# Designing a minibinder against a xylanase inhibitor N-terminal domain-containing protein

The starting design was a helical minibinder of 90 residues that rested its second and fourth helices, with a little help from the third, on a target surface made mostly of loops. The target was a xylanase inhibitor N-terminal domain-containing protein from flowering plants (Mesangiospermae), and its sequence here may represent a single domain. All structures and outcomes below were predicted by a model, and binding was never measured.

Target sequence: MVLKLAPLLAVVFLLTGHGSAARCRDNKPRVQQTQVGFGEPPRFVVVVQNSCPMCPAVDVHINCGGFPQSLADPKVVMVIGYDDCVVNGGLPLAPLQKLSFNYTHERFGMSPKSWFLQCE

Starting binder sequence: MPEDEAAAERRRRLLRELRERLDPLIEEVRAERLRGGPRGPRAVRAEEAMREVLAEFYAEHPEFVNSDDPEVQAERYDLLREISREIRRQ

Co-folded model of the target and the binder:
């Protein structure tokens, strides 16, 4: 009983929100890249996370260097230019939602580029 | 008619056509999120279908995602913002 009440209270607190006042400050999407294959070429997993616990993140772009579209599913990550990739088709990532993809190639640098937090 | 106005009219027509393709999927995502939550398997599959439509549209019309024109950028953001609001609507 106690454990069930705690999740409900957390959800209600987030939803009834003080979105503007308790809004995610400095909650840029987290981009983490981990090597998971050590052959030639290596393999990497990239995880993009909306780090905001309250608001969806919309139109999320990441720096991706010269990442070629052939290495990834455009539904997950779409290359739209040099150093500009759109994740999730630009559709919302729910609070704390993670999206991942992998590729087999020499490492590409990846970091958050742009996003909008939809807190209202 | 000026070429800028013609390009804007073509863009508006394309966005209208895209929205018509998306609207039934948006409703499906909304309904499945209410039924089984945003991470339920049916909601996830419905959202994947929306991503497929968007990926096909971006491939056919890359100017919507790689344009430096603030008006085009604003239109893309407004589209995605409206989709987000609709899939979360009760």
């Amino acid at each position: 009983m106690v454990l069930k009440l705690a999740p409900l209270l957390a959800v209600v607190f987030l939803l009834t929100g003080h979105g503007s006042a308790a809004r995610c400050r400095d909650n840029k999407p987290r981009v983490q890249q981990t090597q998971v294959g050590f052959g030639e070429p290596p393999r990497f997993v990239v995880v993009v996370q909306n780090s905001c616990p309250m608001c969806p993140a919309v139109d999320v772009h990441i720096n991706c260097g010269g990442f070629p579209q052939s290495l990834a599913d455009p539904k997950v990550v779409m290359v739209i230019g040099y150093d500009d990739c759109v994740v999730n088709g630009g559709l919302p990532l729910a609070p704390l939602q993670k999206l991942s993809f992998n590729y087999t190639h020499e490492r590409f640098g990846m970091s958050p580029k742009s996003w909008f937090l939809q807190c209202e | 008619m000026p070429e800028d106005e013609a390009a804007a009219e073509r863009r508006r027509r394309l966005l209208r056509e895209l929205r018509e393709r998306l609207d039934p999927l948006i409703e499906e995502v909304r309904a499945e999120r209410l039924r089984g939550g945003p991470r339920g398997p049916r909601a996830v599959r419905a959202e994947e279908a929306m991503r497929e439509v968007l990926a096909e549209f971006y491939a056919e019309h890359p100017e919507f995602v790689n344009s430096d024109d603030p008006e085009v950028q604003a239109e893309r953001y407004d589209l995605l913002r409206e989709i987000s609001r609709e899939i979360r609507r009760q």

The binder's Met50, Leu54 and Ile83 gathered around the target's Leu91 in a hydrophobic cluster. On helix 2, Glu48, Arg51 and Glu52 met target Lys75, while Tyr58 hydrogen-bonded to the backbone of target Gly89. Val65, on helix 3, touched target Ile80. Helix 4 ran from a salt bridge between Arg76 and target Asp59 past the target's Phe116, Gln118 and Pro92 to its Pro56.

Each candidate carried one new binder mutation and was compared with the reference, meaning the best design up to that point.

## 1. Aspartate in place of Glu47

With aspartate in place of Glu47, the candidate was inferior to the starting design by the score. The glutamate, on helix 2, had only grazed target Leu91 and Pro92, yet shortening it left the model unsure where the binder sat. Such faint contacts did not explain the loss.

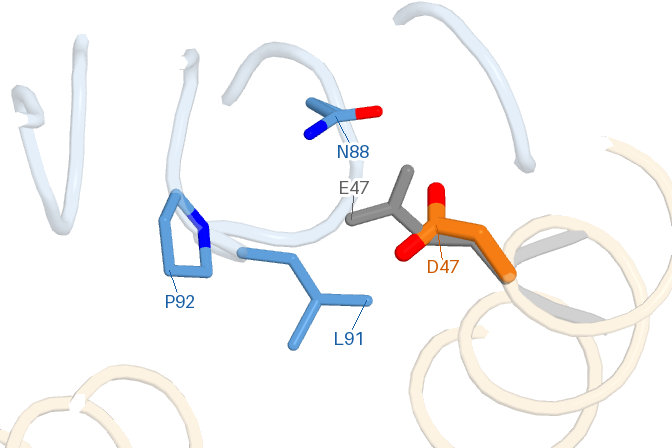
Aspartate (orange) in place of Glu47 (gray), overlaid on the earlier pose, with target Asn88, Leu91 and Pro92 in blue. Throughout, dashed lines are the polar contacts of just the one model drawn; the text goes by what most predictions agree on, which may be fewer bonds.

## 2. Arginine in place of Met50

Arginine in place of Met50 made the design less likely to bind, by the model. The methionine, on helix 2, had rested against target Leu91, and the candidate had no reliable placement. A charged group was probably a poor neighbor for that leucine, since burying a charge strips away its water.

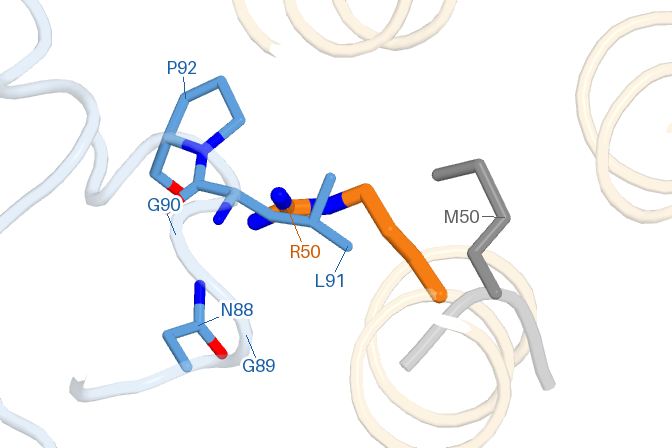
Arginine in place of Met50, overlaid on the earlier pose, with target Asn88, Gly89, Gly90, Leu91 and Pro92.

## 3. Isoleucine in place of Tyr58

By the score, isoleucine in place of Tyr58 was inferior. This helix 2 tyrosine had lain against target Met78 and Gly89 and hydrogen-bonded to the glycine's backbone. Isoleucine has neither the reach nor the hydroxyl, which may be why the modelled complex became uncertain.

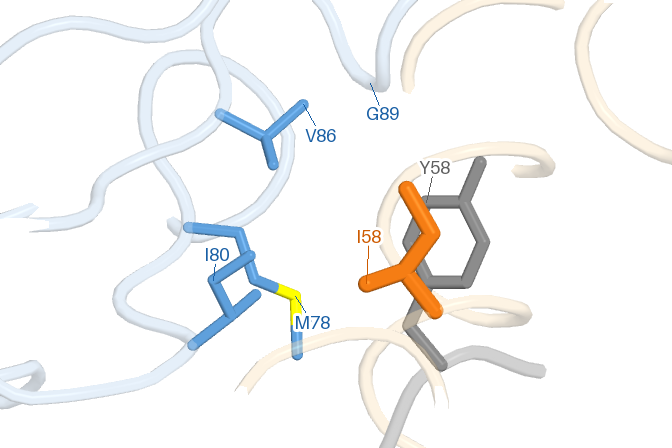
Isoleucine in place of Tyr58, overlaid on the earlier pose, with target Met78, Ile80, Val86 and Gly89.

## 4. Methionine in place of Arg51

The model rated methionine in place of Arg51 less likely to bind. From helix 2, the arginine had touched target Lys75 and Asn88, hydrogen-bonding to the lysine's backbone and to the asparagine. No dependable pose emerged with methionine, suggesting that a long side chain without hydrogen-bond donors was insufficient.

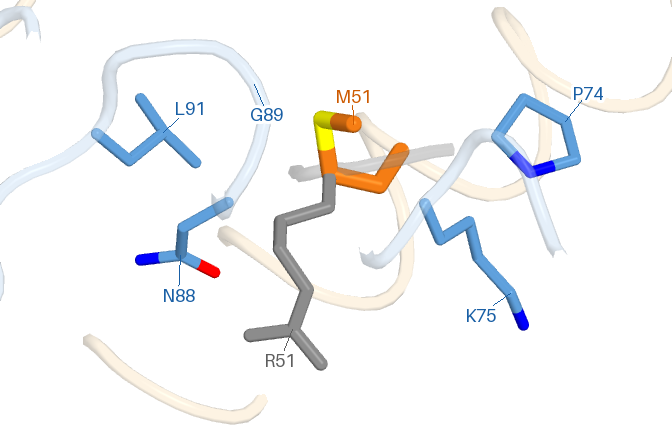
Methionine in place of Arg51, with target Pro74, Lys75, Asn88, Gly89 and Leu91.

## 5. Arginine in place of Glu52

Arginine in place of Glu52 gave a candidate inferior by the score. The helix 2 glutamate had leaned on target Lys75, and after the charge reversal the binder's position was in doubt. Repulsion between arginine and lysine was a plausible cause.

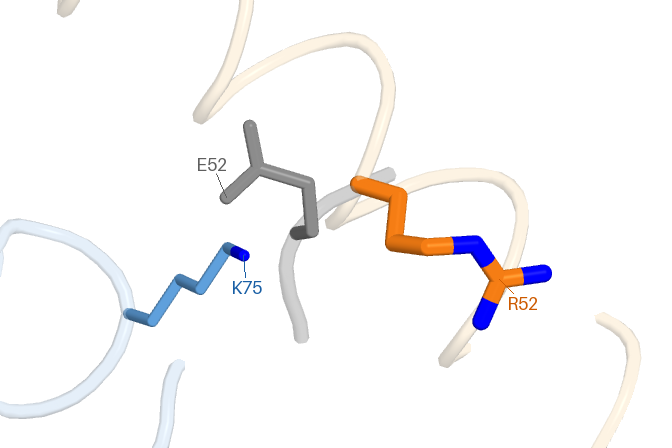
Arginine in place of Glu52, with target Lys75.

## 6. Glutamine in place of Glu48

Binding was less likely, by the model, with glutamine in place of Glu48. This helix 2 glutamate had also contacted target Lys75, and the candidate could not be positioned with confidence. Because glutamine is nearly the same size, the missing negative charge may have been what mattered.

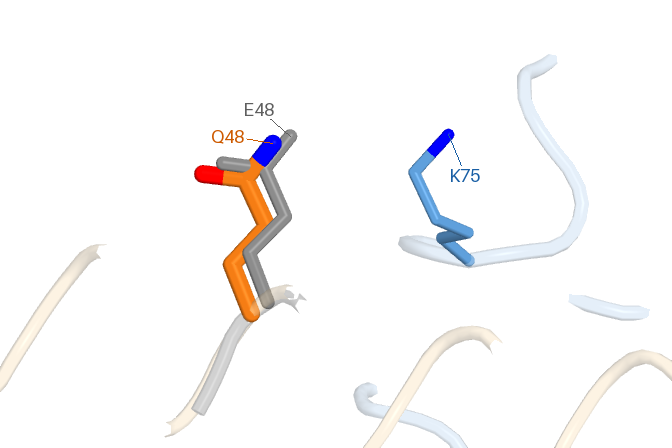
Glutamine in place of Glu48, overlaid on the earlier pose, with target Lys75.

## 7. Threonine in place of Tyr58

Threonine in place of Tyr58 was inferior by the score, and no trustworthy complex was predicted. Threonine has a hydroxyl, but presumably holds it too near the helix to reach target Gly89, and offers little surface to target Met78. Like isoleucine, it also branches at the beta carbon, which helices tend to disfavor.

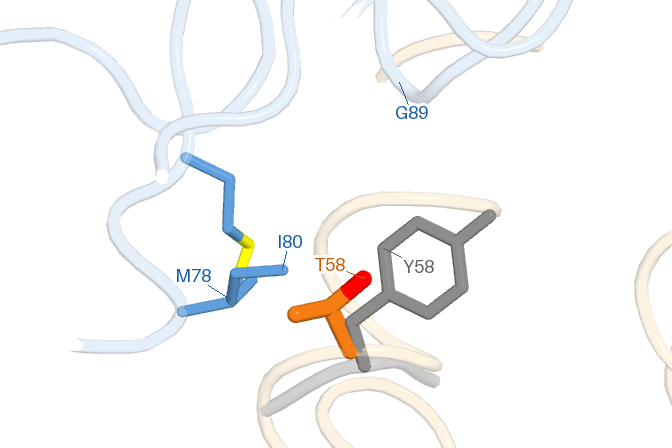
Threonine in place of Tyr58, overlaid on the earlier pose, with target Met78, Ile80 and Gly89.

## 8. Valine in place of Ile83

Carrying valine in place of Ile83, the binder was less likely to bind, by the model, so the starting design remained the reference. The helix 4 isoleucine had pressed against target Leu91, whereas the valine candidate had no clear placement. Losing a single carbon may have loosened the hydrophobic cluster.

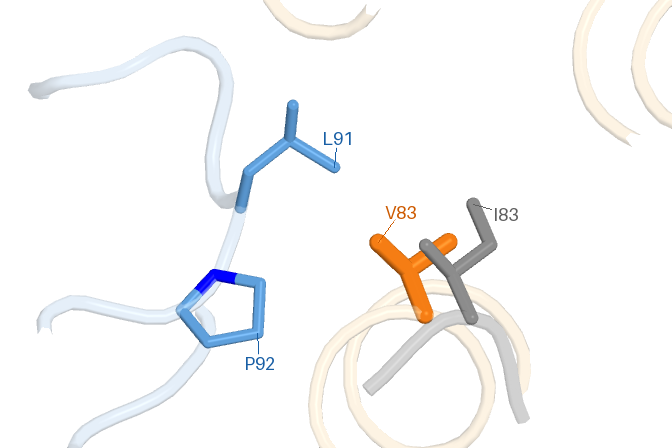
Valine in place of Ile83, overlaid on the earlier pose, with target Leu91 and Pro92.

## 9. Leucine in place of Arg88

Leucine in place of Arg88 was superior by the score, and this candidate became the reference. Near the end of helix 4, the arginine had touched target Pro56, while leucine reached both Pro56 and Pro92. A compact nonpolar side chain probably suited the two proline rings better. Elsewhere, binder Glu48 lost its contact with target Lys75.

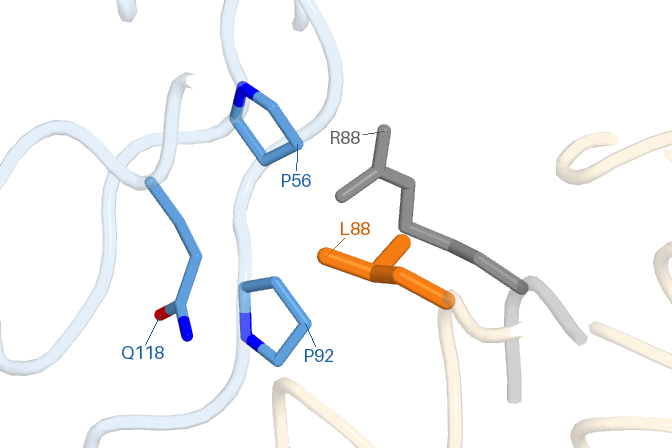
Leucine in place of Arg88, with target Pro56, Pro92 and Gln118.

## 10. Isoleucine in place of Arg76

Isoleucine in place of Arg76 left the design far less likely to bind than the new reference, by the model. The arginine had tied helix 4 to target Asp59 through a salt bridge, and without it the predicted arrangement was unreliable. Isoleucine cannot pair with a carboxylate, the likely reason for the large drop.

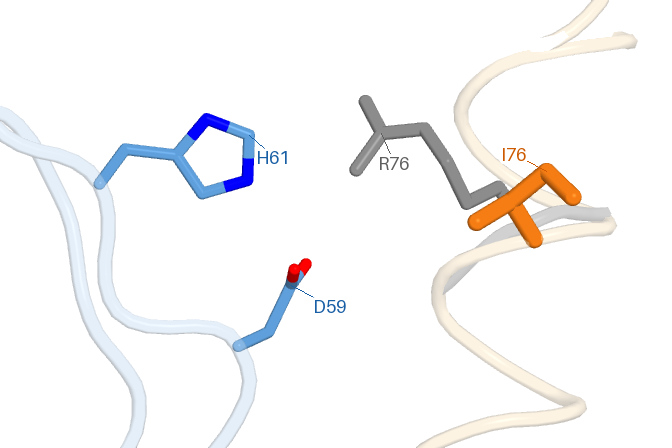
Isoleucine in place of Arg76, overlaid on the earlier pose, with target Asp59 and His61.

## 11. Tyrosine in place of Leu54

The candidate with tyrosine in place of Leu54 was inferior by the score. The leucine, on helix 2, had sat against target Leu91, and the model found no convincing fit for its replacement. A broad, rigid ring with a polar tip may have been hard to accommodate there.

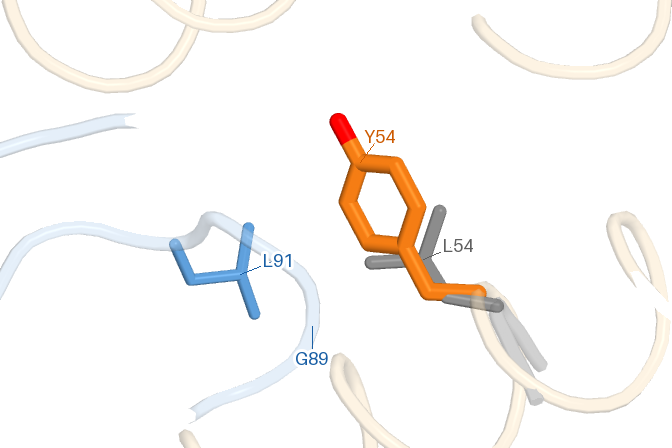
Tyrosine in place of Leu54, with target Gly89 and Leu91.

## 12. Lysine in place of Val65

By the model, lysine in place of Val65 made binding less likely. The valine had given helix 3 a hydrophobic contact with Ile80, on a target strand. With lysine the pose was uncertain, perhaps because a long, charged side chain matched that nonpolar patch poorly.

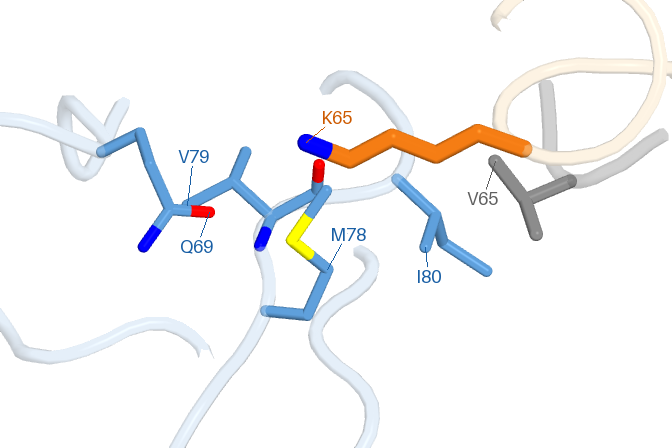
Lysine in place of Val65, overlaid on the earlier pose, with target Gln69, Met78, Val79 and Ile80.

## 13. Glutamate in place of Arg51

Glutamate in place of Arg51 was far inferior by the score, and the binder could not be placed reliably. Glutamate cannot donate the hydrogen bonds that arginine had made to target Asn88 and the Lys75 backbone, and its charge may have repelled their oxygens. Together with the methionine result, this pointed to a need for a donor here.

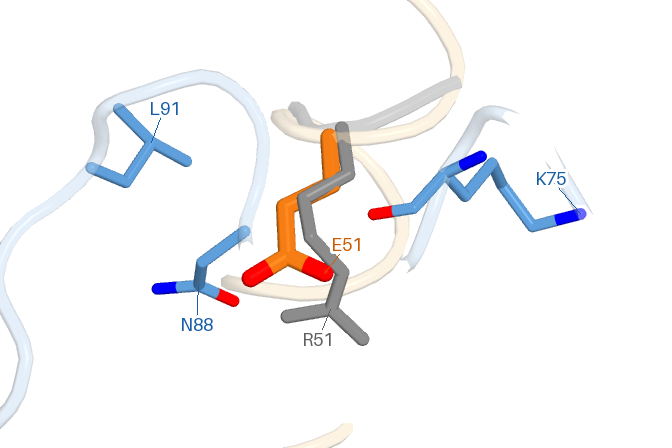
Glutamate in place of Arg51, overlaid on the earlier pose, with target Lys75, Asn88 and Leu91.

## 14. Glutamine in place of Tyr77

With glutamine in place of Tyr77, the design was more likely to bind, by the model, and the mutation joined Leu88 in the reference. The helix 4 tyrosine had contacted target Asp59 and Phe116, whereas glutamine only brushed Asp59. Binder Arg81, however, now lay against Phe116. Removing the ring may have made room for this neighbor, one helical turn away.

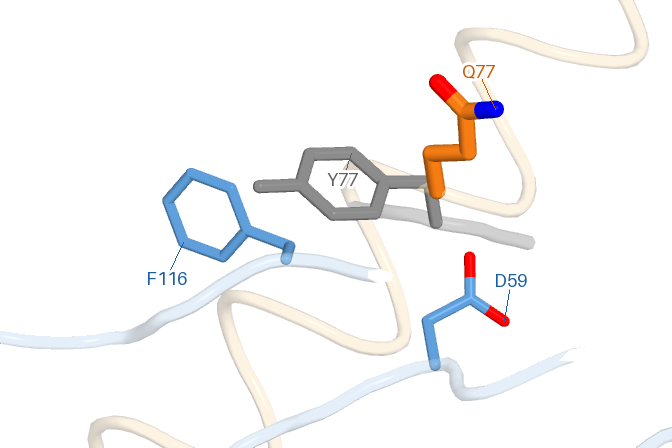
Glutamine in place of Tyr77, with target Asp59 and Phe116.

## 15. Leucine in place of Arg76

Leucine in place of Arg76 proved inferior by the score. In the reference, the arginine formed both a salt bridge with target Asp59 and a hydrogen bond to target His61. The candidate adopted a different pose, with leucine just skimming target Gln69. This suggested that the arginine's polar contacts helped to orient the whole binder.

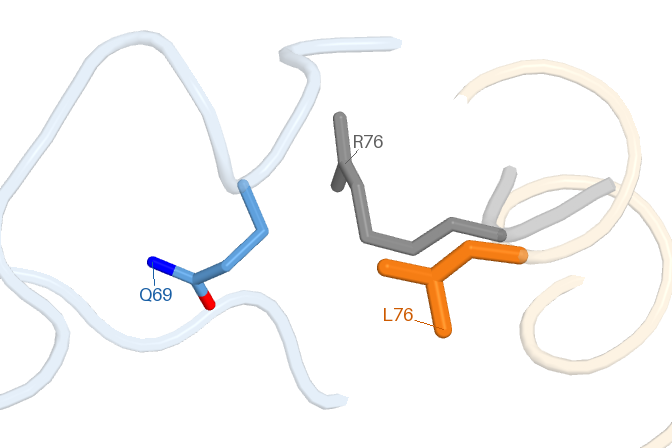
Leucine in place of Arg76, with target Gln69 and the earlier binder overlaid on the new pose.

## 16. Arginine in place of Gln73

By the score, arginine in place of Gln73 was superior, and it was carried forward. The glutamine, on helix 4, had made no consistent contact with the target, while arginine formed a salt bridge with target Asp84. Its extra length and positive charge apparently recruited an acidic residue at the edge of the site.

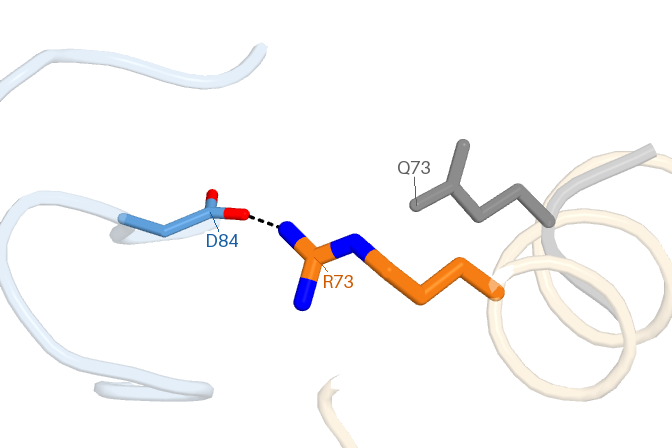
Arginine in place of Gln73, with target Asp84.

## 17. Methionine in place of Leu54

Methionine in place of Leu54 made the candidate far more likely to bind, by the model, and it became the reference. Both side chains contacted target Leu91, so the contact changes lay elsewhere. Binder Ala55 gained a contact with target Lys75, and Tyr58 recovered the packing and backbone hydrogen bond at target Gly89 that it had in the starting design. The binder's Pro38, Arg39 and Glu48 lost their packing against target Ala94, Gln97 and Lys75, respectively. Flexible, unbranched methionine may have let helix 2 settle in a way that leucine and tyrosine did not.

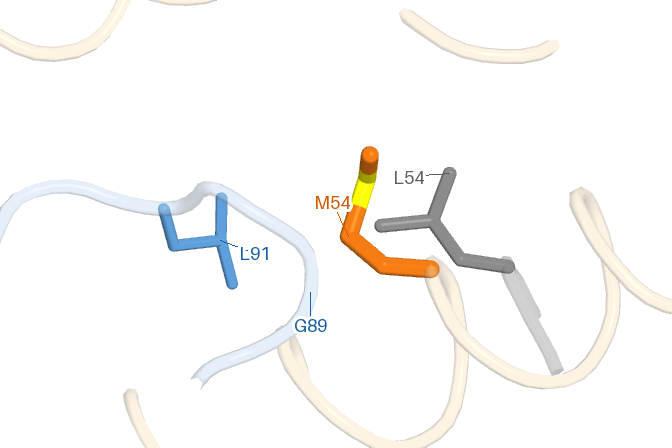
Methionine in place of Leu54, with target Gly89 and Leu91.

## 18. Threonine in place of Arg39

The candidate with threonine in place of Arg39 was far inferior by the score. This loop arginine had made only glancing contact with target Gln97, and threonine made no lasting contact. At target Gln118, binder Arg81 gained a backbone hydrogen bond while Ser84 lost its packing. These small shifts did not account for so large a decline.

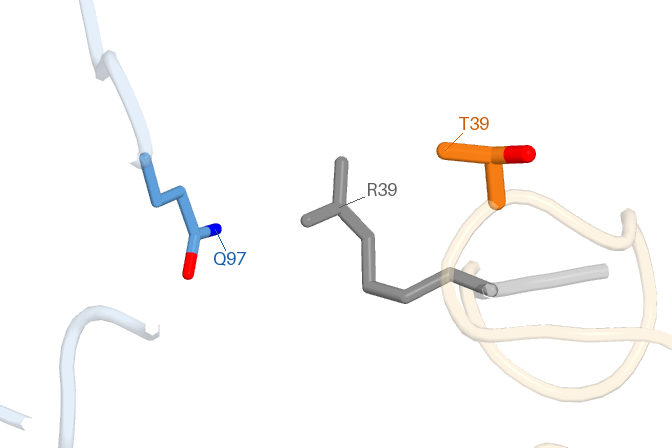
Threonine in place of Arg39, with target Gln97.

## 19. Alanine in place of Met50

Alanine in place of Met50 left the design about as likely to bind as the reference, by the model, and was not kept. The methionine had rested on target Leu91, which alanine scarcely reached. That contact seemed dispensable, at least with Met54 present, so the earlier loss with arginine more probably reflected added charge or bulk.

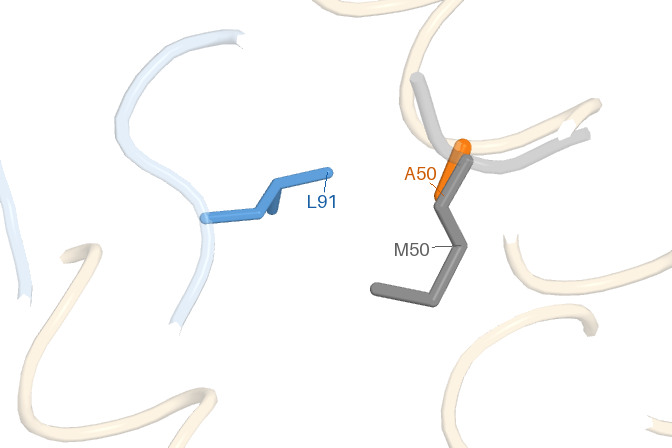
Alanine in place of Met50, with target Leu91.

## The final design

The best design was candidate 17, which combined leucine in place of Arg88, glutamine in place of Tyr77, arginine in place of Gln73 and methionine in place of Leu54. It was far superior to the starting design by the score, and its interface was predicted with confidence.

Final binder sequence: MPEDEAAAERRRRLLRELRERLDPLIEEVRAERLRGGPRGPRAVRAEEAMREVMAEFYAEHPEFVNSDDPEVRAERQDLLREISREILRQ

In this complex, Gln77 hydrogen-bonded to target Asp59. The contacts seen when Leu88 and Arg73 were introduced were not among those of the final interface, so their structural roles remained less certain.

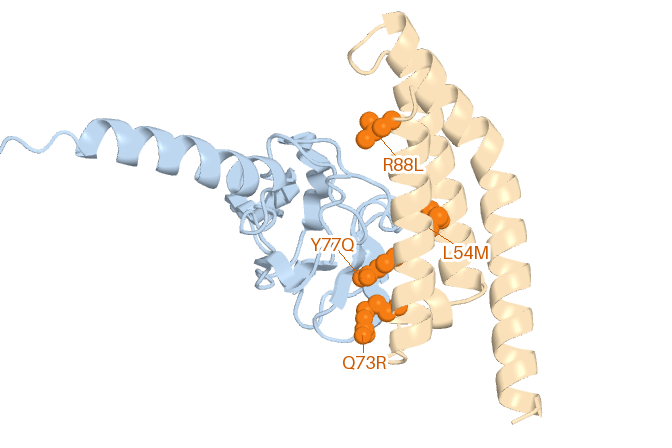
The final complex, with the target in pale blue, the binder in pale orange and the side chains that differ from the start as orange spheres.

## What this target wants from a binder

The predictions favored a well-fitted nonpolar cluster around target Leu91, with methionine at binder position 54 and isoleucine at 83, while position 50 tolerated alanine. They also favored valine over lysine at 65, beside target Ile80, and leucine over arginine at 88.

Around that cluster, the model preferred polar side chains with enough reach: Arg51 for target Asn88, Tyr58 for the backbone of target Gly89, and Arg76 with Gln77 for target Asp59. Arginine was also preferred at 73 and, for unclear reasons, at 39. In the starting design, glutamate did better than the alternatives tried at 48 and 52, near target Lys75, and at 47.

The changes to avoid, by these predictions, were putting a charge or a large ring against target Leu91, shortening binder Tyr58 or Ile83, adding positive charge at position 52, and giving up the binder's arginines at 39, 51 or 76.